# Reading a nanobody interface, side chain by side chain

The starting design is a nanobody set against one edge of an immunity protein 35 domain-containing protein from Burkholderiales.

Target: MTTQHTADEAVQAYLRRLEQAMDNFGSALPVNANRPPHQLAITSIDEHDFGWVYFYDSAEYVKTGDFLHSLAGNAPVIVDRTTCKLYSCGTAHPVEYYVEEFRKGVRRPL

Starting nanobody: QVQLQESGGGLVQAGGSLRLSCAASGSVSSNNRMGWYRQAPGKQREFVAISLVWEDLDAGSVKGRFTISRDNAKNTVYLQMNSLEPEDTAVYYCNVTVGRTRYWGQGTQVTVSA

A model of the two together, with the target as the first chain:
Amino acid sequence: MTTQHTADEAVQAYLRRLEQAMDNFGSALPVNANRPPHQLAITSIDEHDFGWVYFYDSAEYVKTGDFLHSLAGNAPVIVDRTTCKLYSCGTAHPVEYYVEEFRKGVRRPL
Amino acid sequence: QVQLQESGGGLVQAGGSLRLSCAASGSVSSNNRMGWYRQAPGKQREFVAISLVWEDLDAGSVKGRFTISRDNAKNTVYLQMNSLEPEDTAVYYCNVTVGRTRYWGQGTQVTVSA
């Protein structure tokens, strides 16, 4: 059984990979050359019987509330308590919709 | 439902110290980001210090002078403010994030006299 500490570490590792992907894409564009590196921070964690739902956002959006710093399509991450596999939620529906899809086995792991 | 209660503001001379407190009630735990923001008259609200789930962040303008800390048993976040200067005069607001929702306190006034 996965502990929250192990789940936290798994999500942090995932967020660091997202940061690198975003920085590589953003720094290649001239308009983005002077942007600060992206930093993602866990902002809230909901515990469920199946595991956890992790919410995150950019550190700049957390600091400023400026939508320009908000991630387009930042999807919460579900962690399965039994396998420690991570599942991305979408952004088009409330998080409860994606939790239900996860419970039904419809979503694929990241 | 989340409620935040701030305290500890007041009048202090430059060079002095204050400690702000913000107690959270309702569905708040160590799993929820809490932070301090401030707004001076005629200026936009700015972040001061944030206790994230895994790390703390502070504004460069207050680095080394202000320290955020947290007592999870009391669901309370603190802001220790040292070496205060007149430009630190502002209303200080506490904030918490639960899920995607941000909750704000009513604010506490800090006034630093020369």

Numbering runs sequentially along each chain, without an antibody scheme. Every structure and binding effect here is computed, not measured.

The nanobody's CDR1 pairs backbone to backbone with the target strand at T43 and I45. CDR2 lies against target A41, I42, D8 and Q12, while CDR3 reaches target S44, F55 and P76. Framework residues rest on the target helix carrying V62 and K63. Each candidate is built from, and compared with, the best design so far, called the reference.

## CDR3 and CDR1 along the target strand

Binder G99 hydrogen-bonds through its backbone to target S44. Does G99M bring stronger binding? No, predicted binding is far weaker. The candidate finds no reliable placement, perhaps because a greasy side chain suits this spot near target D46 poorly.

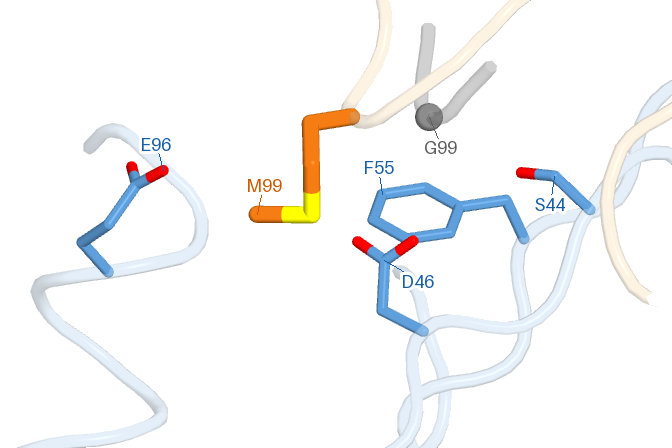
G99M near target S44, D46, F55 and E96, with the old side chain gray, the new one orange and target residues blue. These views use one predicted model apiece and draw its polar contacts as dashes; some don't hold up in repeat predictions, and the text doesn't count them.

Binder N31 hydrogen-bonds to target Q4, and both packs against and pairs backbones with target I45. Does N31V gain or lose affinity? It loses a great deal in the prediction. No dependable pose emerges, and valine lacks the amide that could bond to Q4.

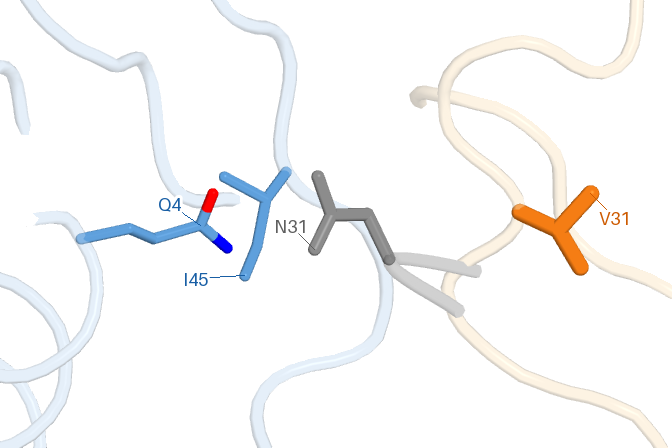
N31V laid onto the earlier design's pose, near target Q4 and I45.

G99F with R100G alters both the binder residue bonded to target S44 and its neighbor, which lies on target F55 and P76 and bonds to the N74 backbone. Keep or cut? Cut, as modelled binding falls sharply. The pose is uncertain, and either substitution could be responsible.

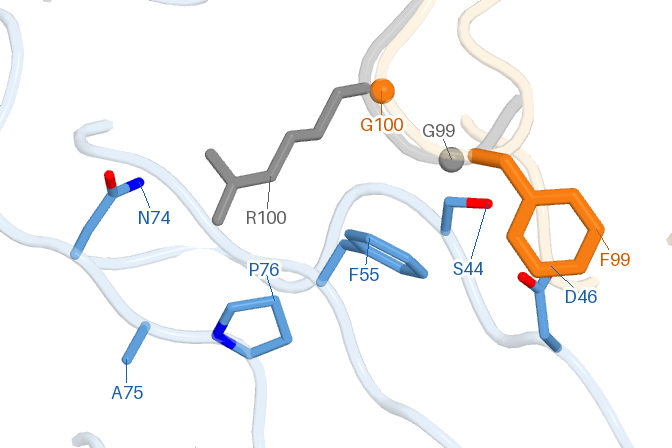
G99F and R100G laid onto the earlier design's pose, near target S44, F55 and P76.

G99A adds just a methyl group to the residue bonded to target S44. Should it bind better or worse? Far worse, by prediction. The pose is again unresolved; so small an addition may cost glycine's backbone freedom while offering no polar contact in return.

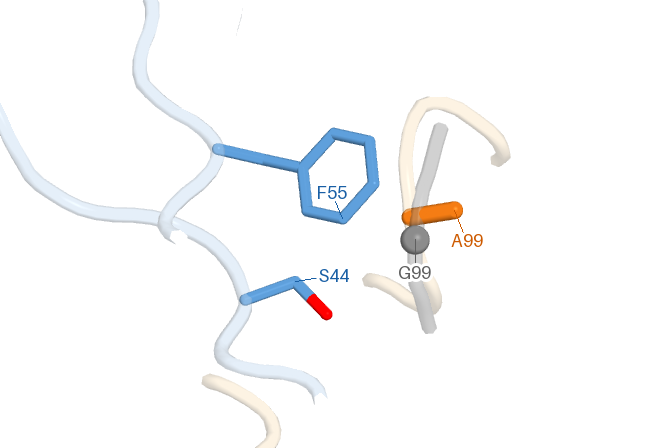
G99A beside target S44 and F55.

## The surface around target I42 and F55

Binder V53 rests on target I42, and binder R100 on target F55 and P76. Does V53A with R100V weaken or strengthen binding? It weakens predicted binding. A53 has no lasting contact, and V100 keeps only F55. Lost packing is a plausible cause, though the two effects cannot be separated.

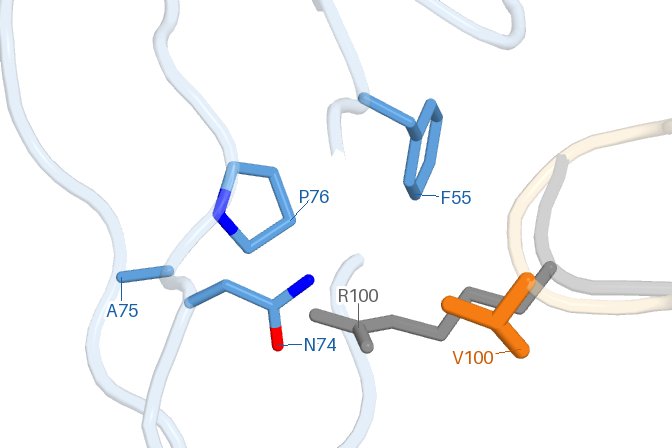
R100V near target F55, N74 and P76.

R100W alone replaces the arginine that covers target F55 and P76 and bonds to the N74 backbone. Is binding stronger? No, the prediction matches the reference, which stays. Tryptophan packs against all three residues without the hydrogen bond, suggesting that covering this patch is enough.

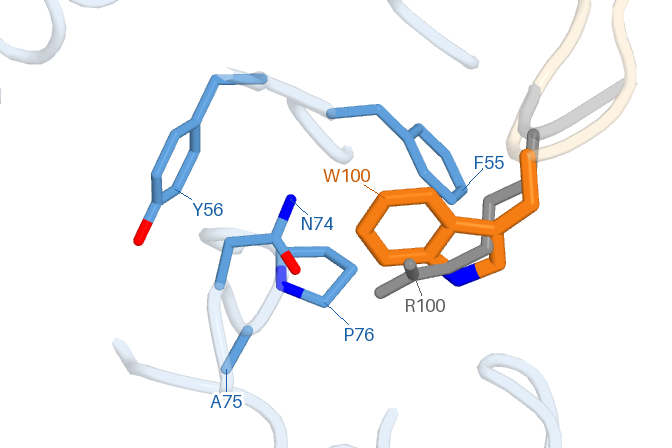
R100W near target F55, N74 and P76.

## Around target Q4 and S44

N31M puts a flexible, nonpolar side chain where asparagine meets target Q4 and I45. Is affinity gained or lost? Much of the computed affinity is lost. The binder has no convincing pose. Like valine, methionine probably cannot replace the amide's polar contact.

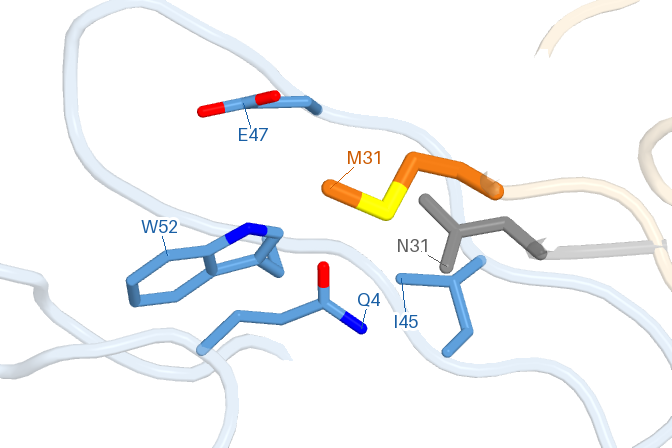
N31M near target Q4 and I45.

Binder V98 only grazes target S44. What is the call on V98T? Cut it, because predicted binding is much weaker. No trustworthy pose remains, which so slight a contact does not explain.

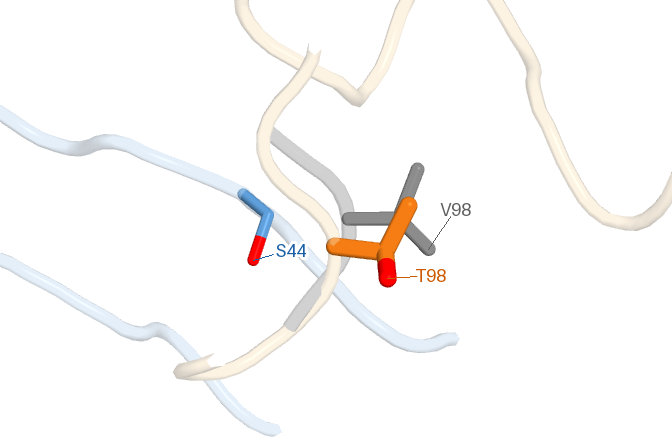
V98T beside target S44.

G99R places a long, positive side chain on the residue whose backbone bonds to target S44. Would it bind better or worse? Better, in the model, and it becomes the reference. R99 retains that bond, packs on target D46 and F55, and forms salt bridges with target D46 and E96. Binder R100 also gains a hydrogen bond to target N74. A polar partner for the acidic patch likely accounts for the gain.

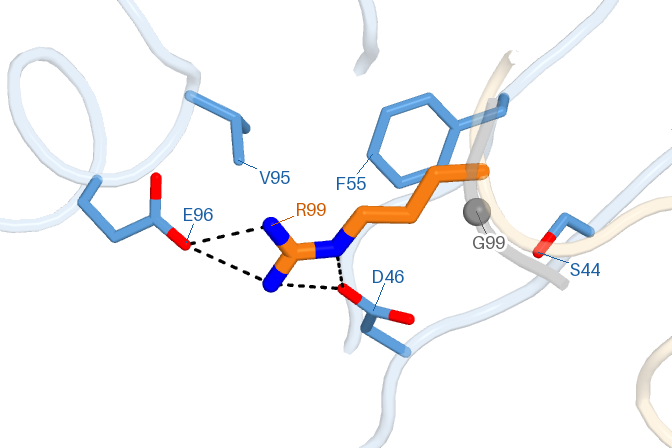
G99R among target S44, D46, F55 and E96.

## CDR1, CDR2 and CDR3 across the target face

Binder R33 pairs backbones with target T43 and lies against T43 and V62, while binder W54 now just brushes target Q12. Does R33G with W54L weaken or strengthen binding? Predicted binding strengthens, so both substitutions carry forward.

G33 keeps the backbone pairing, L54 packs on target D8 and Q12, and binder L57 reaches target K63, although R100 gives up its newly gained bond. Smaller side chains may let the loops settle more closely, but neither can take sole credit.

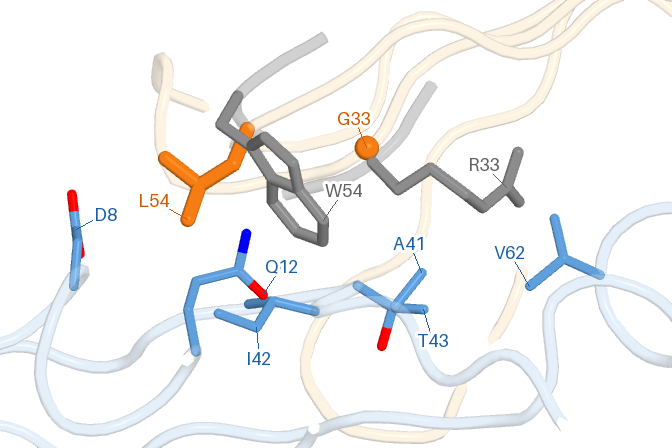
W54L and R33G near target D8, Q12, T43 and V62.

N31M with R100K changes the binder's contact with target Q4 and I45 along with its contact with target F55, N74 and P76. Does the pair beat the reference? No, computed binding drops steeply. Neither new residue holds a steady contact, and binder R99 stops packing on target D46. N31M is the likelier cause, given its earlier result alone.

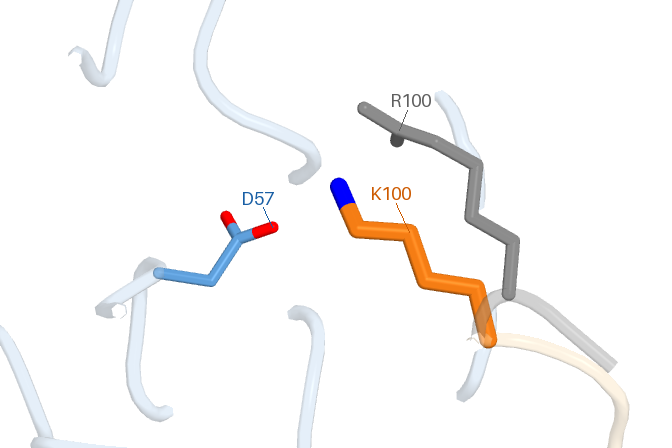
R100K near target D57, with the old binder laid onto the new pose.

V98T with R100L alters the light touch on target S44 and the cover over target F55, N74 and P76. Does affinity rise or fall? It is predicted to fall a long way. T98 still skims S44, but L100 makes no stable contact. Binder L52 picks up target V62, while binder N32, G33 and R99 lose their hydrogen bonds to the strand. V98T alone could explain this, but leucine may contribute.

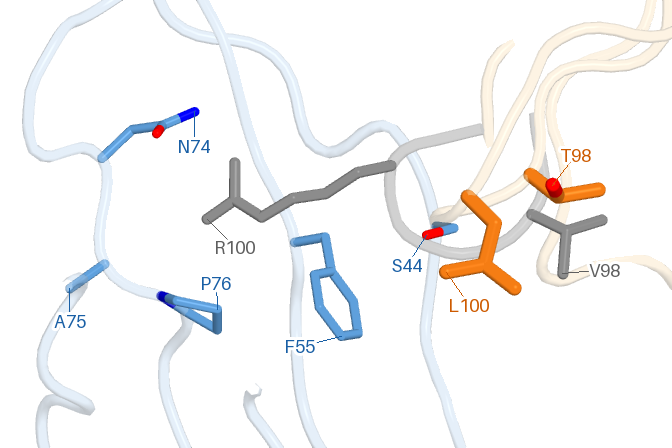
R100L and V98T near target S44, F55, N74 and P76.

Binder L54 sits against target D8 and Q12. Is L54F one to keep or cut? It is a toss-up: modelled binding is flat, so leucine stays. The ring also reaches target I42 and I45, but binder V53 loses I45, so the changes may cancel.

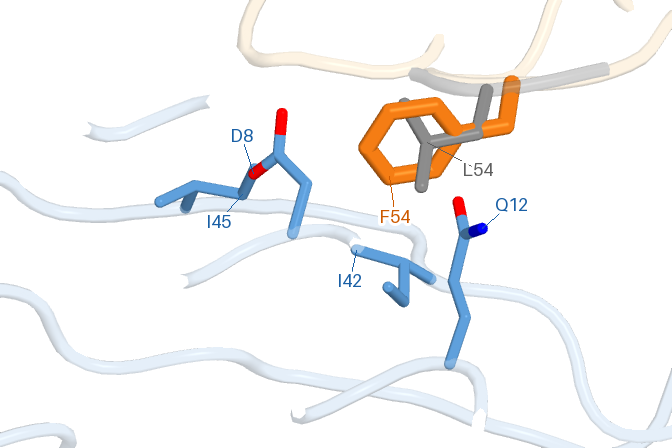
L54F among target D8, Q12, I42 and I45.

## CDR3 beside target F55 and D46

R100W now sits next to binder R99, replacing the arginine on target F55, N74 and P76. Is it better or worse in this setting? Neither; expected binding is about the same, and arginine stays. Tryptophan keeps F55 and P76, so contact with N74 seems dispensable.

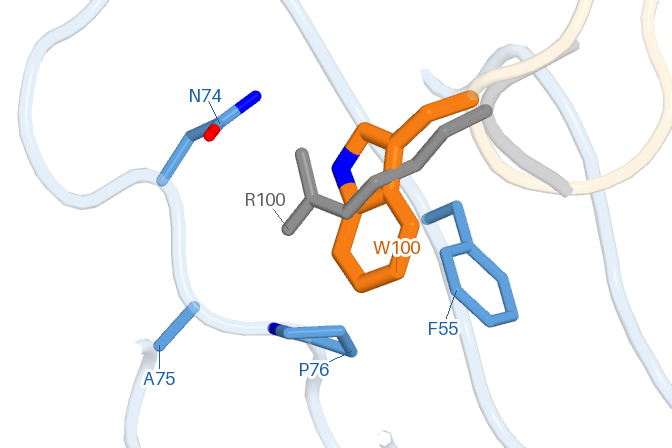
R100W beside target F55, N74 and P76.

Binder R99 bonds to target S44, lies on F55 and forms salt bridges with D46 and E96. Does R99W weaken or strengthen binding? It greatly weakens predicted binding. Tryptophan keeps the S44 bond, hydrogen-bonds to D46 and packs on target D46, F55, V95 and E96, but the salt bridges are gone. A bulky, mostly nonpolar ring may sit badly against the two acids.

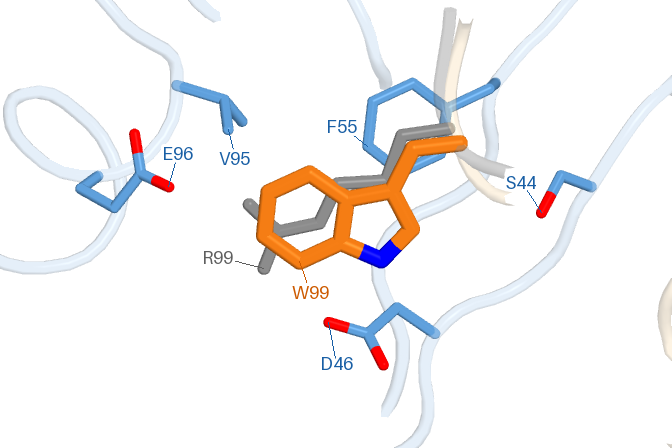
R99W among target S44, D46, F55, V95 and E96.

Does R100K alone, replacing the arginine on target F55, N74 and P76, improve binding? No, the prediction is level with the reference, which stays. Lysine's long chain still covers F55 and P76. This points further to N31M as the trouble in the earlier pair.

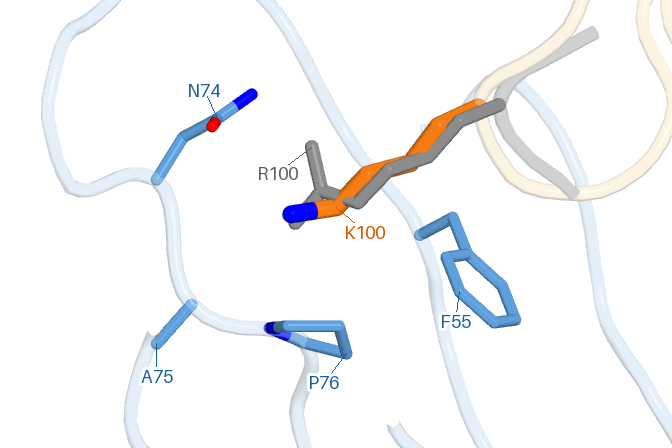
R100K near target F55, N74 and P76.

## The strand from target I42 to D46

Binder V53 packs on target I42 and I45. Does V53P gain or lose affinity? It gains predicted affinity and becomes the reference. Proline keeps both contacts and adds target T43, and its ring may hold CDR2 in a shape that fits the strand.

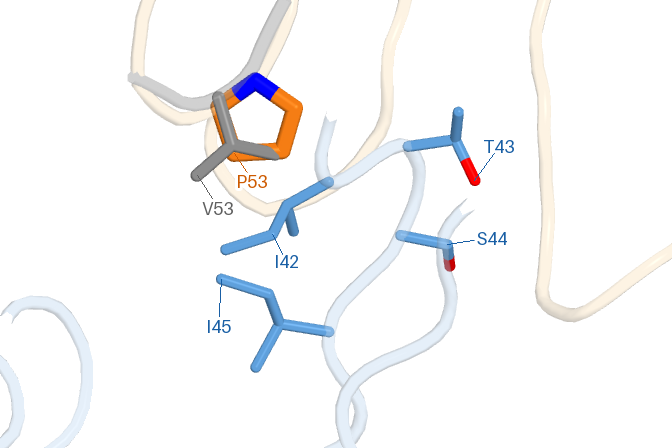
V53P against target I42, T43 and I45.

V98L enlarges the binder residue that skims target S44. Keep or cut? It makes little difference to computed binding, so valine stays. Leucine hardly meets S44 either. Since threonine fared so differently, a nonpolar residue here may support the binder's own loop.

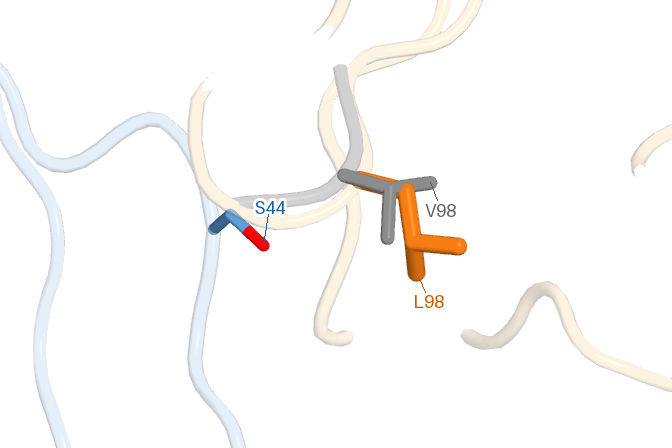
V98L beside target S44.

R99N puts a short, neutral amide in place of the arginine that pairs with target D46 and E96. Would binding be better or worse? Neither; it is predicted to be about equal, and arginine stays. Asparagine keeps the S44 bond and the packing on D46 and F55, and hydrogen-bonds to D46. The salt bridges therefore appear optional when a suitable polar group meets D46.

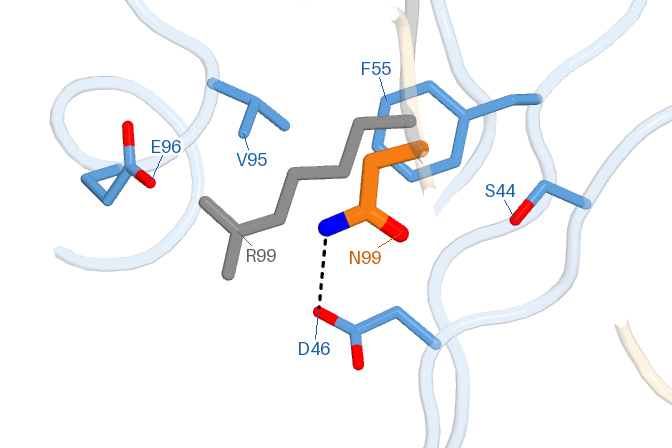
R99N among target S44, D46, F55 and E96.

## What the target asks of a binder

The best design overall carries R33G, V53P, W54L and G99R. Its modelled interface is confident, and it is predicted to bind far better than the start.

Final nanobody: QVQLQESGGGLVQAGGSLRLSCAASGSVSSNNGMGWYRQAPGKQREFVAISLPLEDLDAGSVKGRFTISRDNAKNTVYLQMNSLEPEDTAVYYCNVTVRRTRYWGQGTQVTVSA

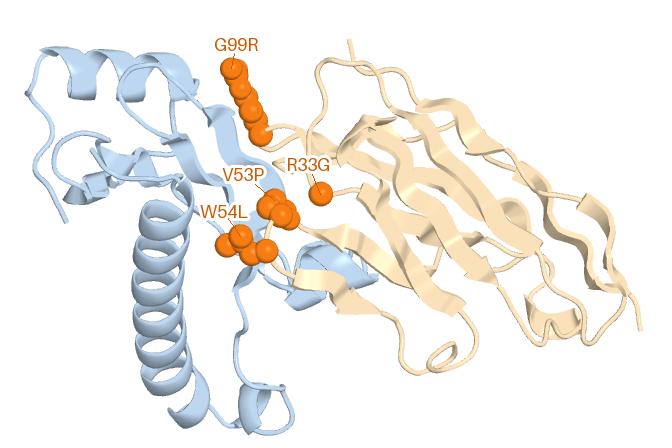
The final complex, with the target pale blue, the binder pale orange and side chains that differ from the start as orange spheres.

The predictions favor a binder anchored on the target strand from I42 to D46, with binder N31 and G33 pairing backbones and N32 and R99 bonding to target S44. They favor asparagine at binder position 31, facing target Q4, and arginine or asparagine at 99, facing target D46.

Elsewhere they favor packing. Proline at binder position 53 fits the strand, and leucine or phenylalanine at 54 meets target D8 and Q12, with leucine introduced together with G33. Arginine, lysine or tryptophan at 100 covers target F55 and P76, and valine or leucine suits 98.

They argue against valine or methionine at binder position 31, threonine at 98, and alanine, methionine or tryptophan at 99. Phenylalanine at 99, alanine at 53, and glycine, valine or leucine at 100 appear only in pairs with weaker predicted binding, so they are suspect but untested alone.